Client: The site on my target, an aldo/keto reductase from a Gammaproteobacteria bacterium, features a phenylalanine on a strand, with leucine and isoleucine side chains nearby.

The target sequence is MTKPIPEKVELTTKEKLNQETAILTWKELEVYFAQGKLLTVDPSCDLIEVASKISDNDAEQLEHLIEKNLIQFATPNWINQNCKDETQLWTVVIAPYIVCQLYTHQKLNDTCIPLKNSESACQ

My starting minibinder is QNLSDEEVKREIDLLLLFLAAMYKRNGGKYSKEEILEYLDEMSENMSPKAREFLAKHKYEFVEAIMAR

Folding the sequences together gives this model.
């Protein structure tokens, strides 16, 4: 019987992304929108789950999310409908893109329920 | 233009996924010219390496999108 000696301290992609997530204002993100590098994630989805699929280049899952418009390149119309200078967004960098989602102070993070649901299944 | 090869690949792959999804969502009702125009528009914001790759292969990509 041998003891396990090594301790793996490597963070998973999701753990790394979760540590790298920040809240930024729209004013701070505006330049990235102008550069065509800003992606938005629908409020029904878990931002970190979506970002991990972009990071891992999971084409099958990404295609599904895109077809349902759960991920989009930010548009002027979306900005006009949802953002003022001080509007807060959860933000994570997946170079060369910035992935963001409207930040609410409510319990969205507490209400993430399904164990096996895809991001597209959130209502 | 200091993107790694991996980051350039991500630009290209993601653009093609969005184009394929757009085409499918509209039941294939876009013309070849409309898809080409959209590809040109989206590529303007891409790295020079990605733009060069897309320009080289754009007709092949459009044909693949429309075939499915």

How does the binder sit there?

Consultant: Its first helix lays L14, L17 and F18 across that greasy patch, which includes the target's L39, L62, I66 and F73. All structures here are models, and computation, not experiment, decides whether a mutation strengthens, weakens or maintains binding.

Client: What does L14F do to the starting binder?

Consultant: It is predicted to be harmless. The ring keeps the target's L39 and Y97 and adds I66 and F73, but the binder's F18 loses touch with L39 and I71. The gains and losses may cancel, and the start remains the current lead.

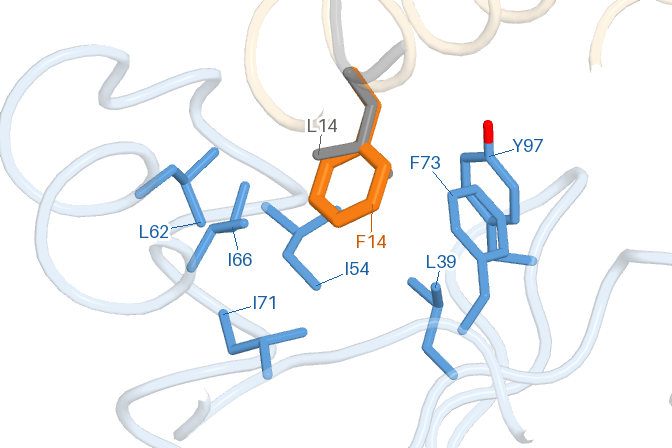
L14F beside target L39, I66, F73 and Y97, with the old side chain gray, the new one orange and target residues blue. Throughout, dashed lines are the polar contacts of just the one model drawn; the text follows the consensus of the predictions, so the two can differ.

Client: And F18G?

Consultant: That is expected to reduce affinity sharply. F18 rests against the target's L39, I66, I71, Q72 and F73, whereas with glycine the binder cannot be placed reliably. Removing the side chain probably empties the hydrophobic center of the interface.

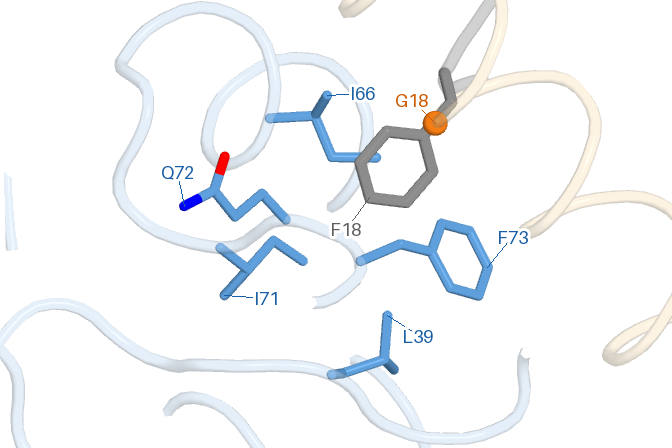
F18G with target L39, I66, I71 and F73.

Client: How about F18W/N45A?

Consultant: This design is far inferior by the score. Tryptophan keeps the phenylalanine's partners except L39. In a binder loop, A45 trades contact with the target's Q35 and G36 for a backbone hydrogen bond to K37. The double ring may fit poorly, but either mutation could be responsible.

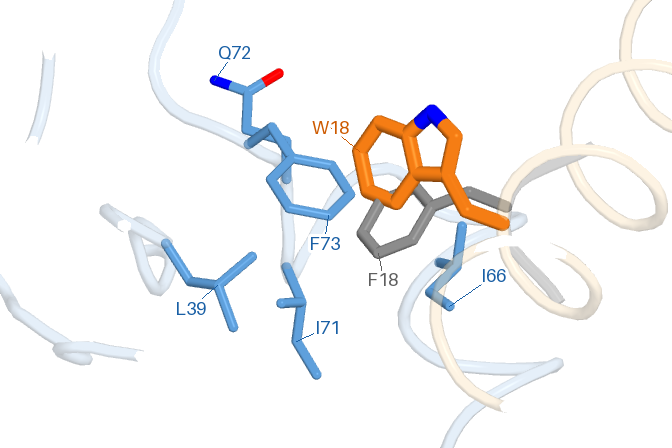
F18W among target L39, I66, Q72 and F73.

Client: What happens with E11F, on the first helix?

Consultant: The prediction is that it is harmful. Position 11 still touches the target's P96 and gains Y97, including a backbone hydrogen bond. However, the binder's A21 and N45 lose E67 and G36 respectively, so accommodating the ring may shift the binder.

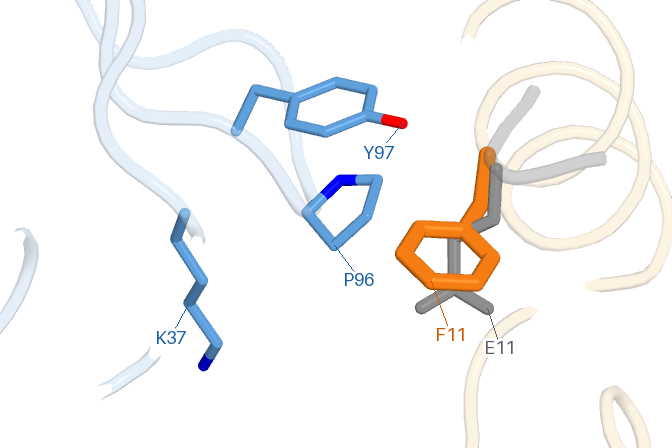
E11F near target K37, P96 and Y97.

Client: And E7R/M46I?

Consultant: The pair is expected to reduce affinity. E7, early in the first helix, leans on the target's A95, which arginine only grazes. I46, in a loop, merely brushes Y97, where methionine has no stable partner. The binder's L3 also leaves P96, and R10 loses its hydrogen bond to the I54 backbone, suggesting this end loosens.

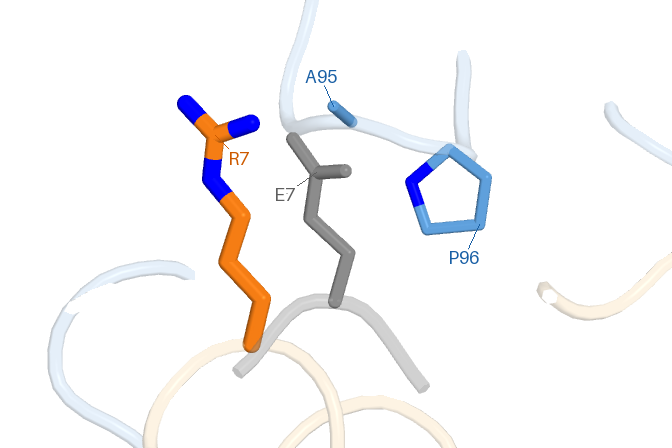
E7R beside target A95 and P96.

Client: What about E7I/F18L?

Consultant: By the score, it is inferior. I7 has no lasting target contact, and L18 holds L39, I66 and F73 but misses I71 and Q72. Leucine may fill the patch less fully, though other contacts rearrange too and the mutations cannot be separated.

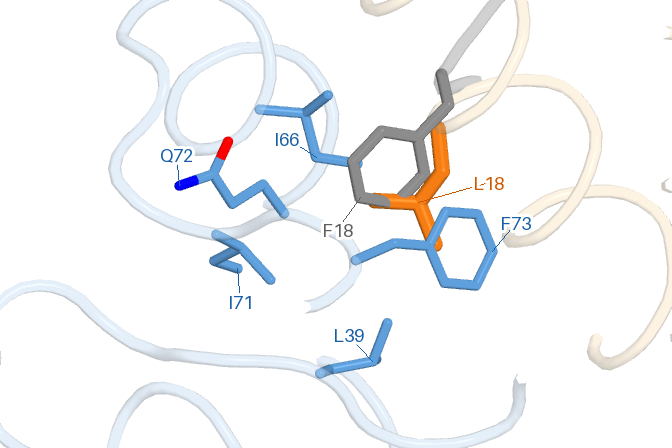
F18L with target L39, I66, I71 and Q72.

Client: And F18L/A21V?

Consultant: This is predicted to be very harmful. L18 again misses the target's I71 and Q72, while V21, further along the helix, meets I66 and E67 as alanine does. Its branched side chain might crowd the facing helix, but the contacts do not establish that.

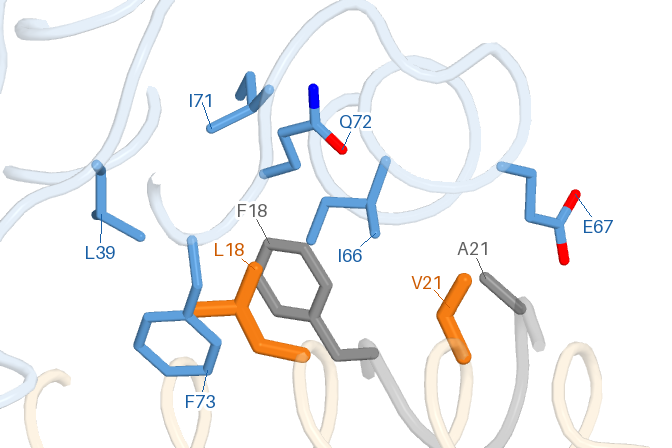
F18L/A21V facing target I66, E67, I71 and F73.

Client: What does E7D give?

Consultant: A design level with the start by the score. Aspartate keeps the charge but hardly reaches the target's A95, so that contact seems dispensable. The start is still the current lead.

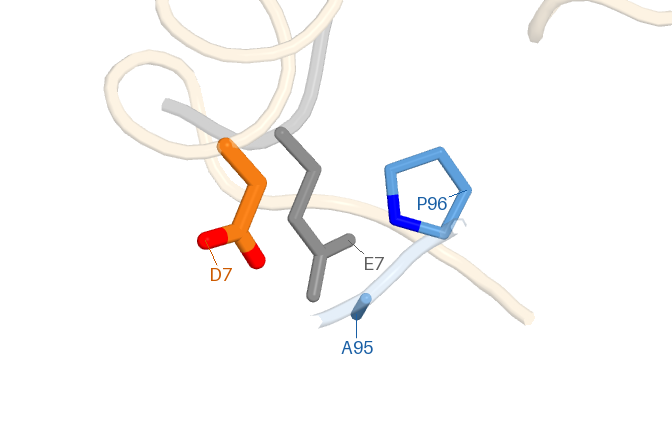
E7D next to target A95 and P96.

Client: And D13T?

Consultant: It is expected to enhance affinity greatly, and becomes the current lead. Aspartate on the first helix hydrogen-bonds to the target's loop residue N57. Threonine keeps that bond and also nestles against N57 and A59. Its hydroxyl and methyl plausibly suit this partly polar spot, with no charge to strip of water.

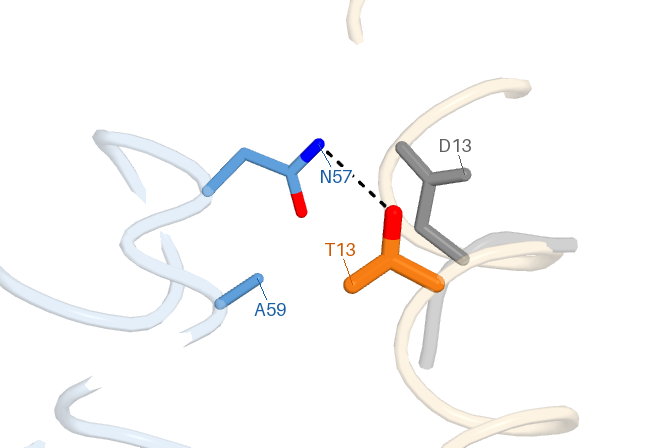
D13T beside target N57 and A59.

Client: With T13 in place, how does F18M fare?

Consultant: It is predicted to be harmless and is not carried forward. Methionine loses the target's L39 but keeps I66, I71, Q72 and F73. A long, flexible hydrophobic chain can apparently substitute for the ring. Losing L39 is therefore unlikely to explain the tryptophan design by itself.

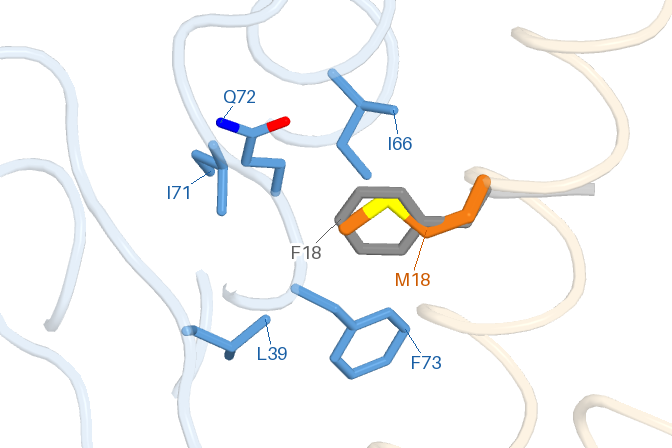
F18M among target I66, I71, Q72 and F73.

Client: What about L17A?

Consultant: Expected affinity is about unchanged, so leucine stays. Alanine retains the target's L62 and E63 but gives up A59 and I66, and T13 loses its bond to N57. New contacts from the binder's A20 and K24 to E63, and L14 to L39, may compensate.

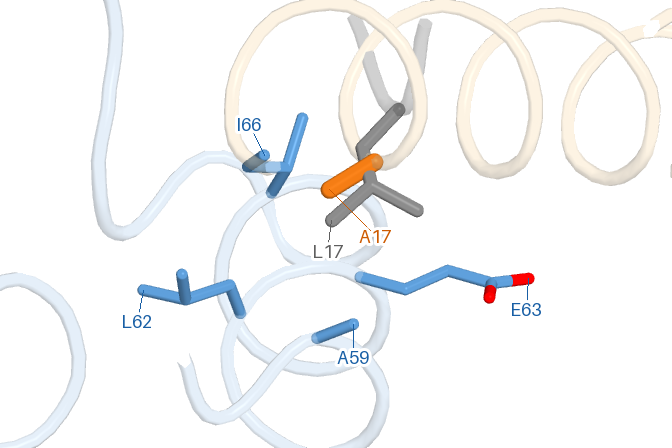
L17A facing target A59, L62, E63 and I66.

Client: And R10M?

Consultant: By the score it ties with the current lead, which stands. This first-helix arginine hydrogen-bonds to the target backbone at I54, S55 and A95. Methionine instead lies against I54, N57 and Y97, so nonpolar contact seems able to replace those bonds.

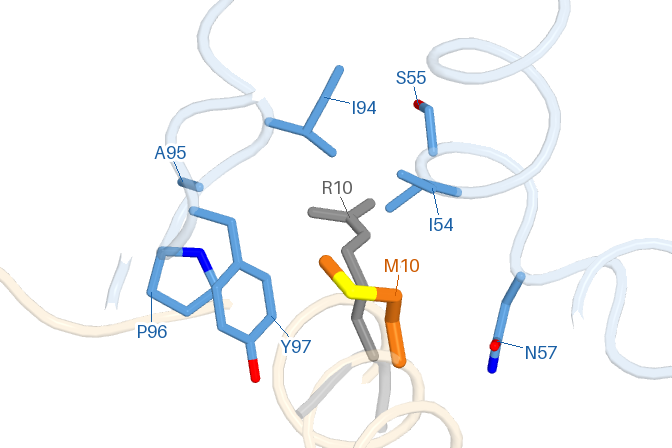
R10M near target I54, S55, N57 and Y97.

Client: How does R10L/R68K compare?

Consultant: It is superior by the score and takes over as the current lead. L10 exchanges arginine's hydrogen bonds for contact with the target's I54, N57 and Y97, while K68, at the binder's tail, preserves a salt bridge to E63. Leucine has methionine's partners and may lose less freedom on binding, but neither mutation can be credited alone.

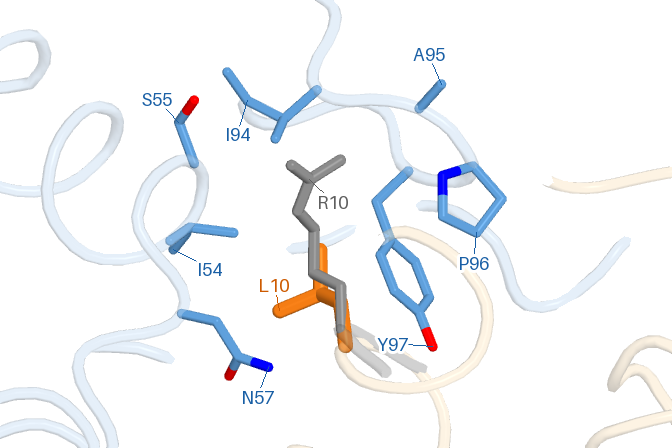
R10L near target I54, N57 and Y97.

Client: What does R25K do to that design?

Consultant: The prediction is harmless, and arginine stays. Late in the first helix, R25 hydrogen-bonds to the target's N69 and the backbone of I66 and E67. Lysine keeps the N69 bond and touches E67, which appears sufficient.

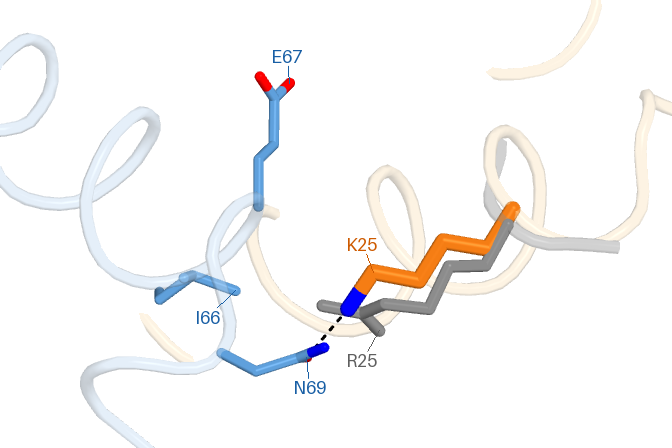
R25K beside target I66, E67 and N69.

Client: And L15Y/F18M?

Consultant: Together they are expected to reduce affinity. L15, on the first helix, has no regular target partner, whereas tyrosine reaches F73. M18 keeps I66, Q72 and F73 but misses L39 and I71. The binder's N45 also loses Q35 and its backbone bond to K37.

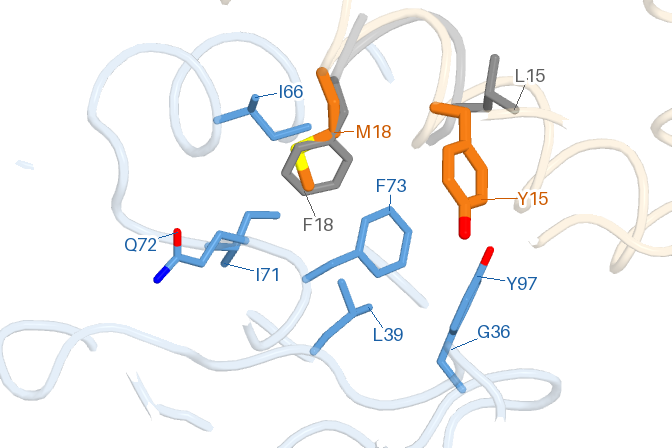
L15Y/F18M with target L39, I66, F73 and Y97.

Client: What about L15Y alone?

Consultant: It too is inferior by the score, so tyrosine can account for a drop without methionine. It again meets the target's F73 while N45 loses the same contacts. The added bulk may push that binder loop away.

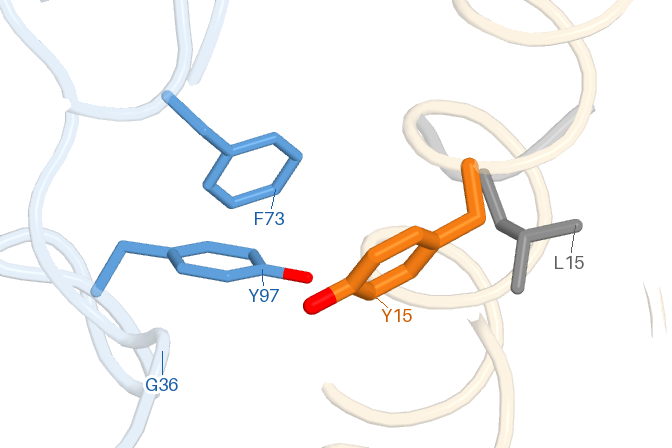
L15Y near target G36, F73 and Y97.

Client: And L14F/R25K?

Consultant: The combination is predicted to be harmful. In the current lead, L14 touches only the target's Y97, and phenylalanine adds L39, I54, L62 and I66. K25 again forgoes the backbone bonds. Meanwhile the binder's E11 loses Y97 and T13 loses A59, hinting at a displaced helix.

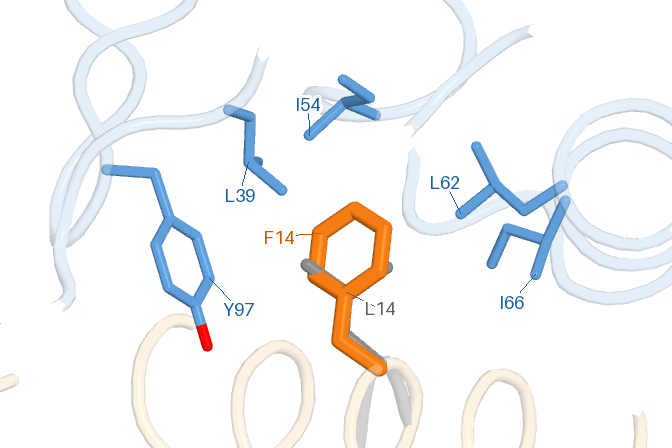
L14F among target L39, I54, L62, I66 and Y97.

Client: And L14F by itself on the current lead?

Consultant: Affinity is expected to fall here as well. The ring gains the same partners, and E11 again loses the target's Y97. Since this mutation is neutral in the starting binder, its effect seems to depend on the surrounding residues, and the extra contacts may reflect crowding.

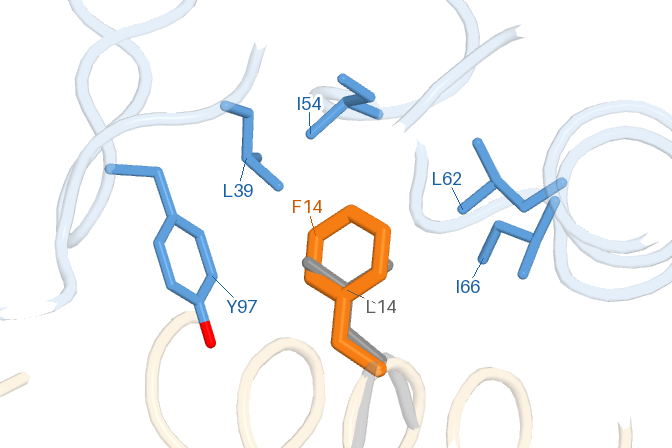
L14F alone, with target L39, I54, L62 and Y97.

Client: Which design is best overall?

Consultant: R10L/D13T/R68K, which is far superior to the start by the score and has a confidently predicted interface.

Its sequence is QNLSDEEVKLEITLLLLFLAAMYKRNGGKYSKEEILEYLDEMSENMSPKAREFLAKHKYEFVEAIMAK

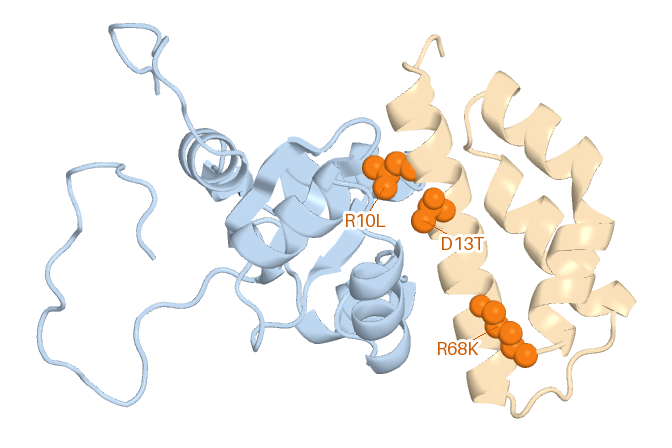
The whole final complex, with the target pale blue, the binder pale orange and side chains that differ from the start as orange spheres.

Client: What does this target want from a binder?

Consultant: The predictions favor a substantial hydrophobic side chain at binder position 18, phenylalanine or possibly methionine, covering the target's I66, I71, Q72 and F73. Threonine at 13 gives the clearest gain, combining a hydrogen bond to N57 with close contact at A59. Position 10 accepts an aliphatic chain against I54 and Y97, with leucine favored alongside K68.

Around the rim, the best model pairs the binder's E11, K24 and K68 with the target's K37, E67 and E63, and R25 with N69. Position 17 tolerates alanine, and 25 tolerates lysine.

The predictions argue against glycine at 18 and, less conclusively because other mutations accompany them, leucine or tryptophan there. They also disfavor aromatic rings at 11 and 15, and at 14 in the best design, where each gains contacts at its neighbors' expense.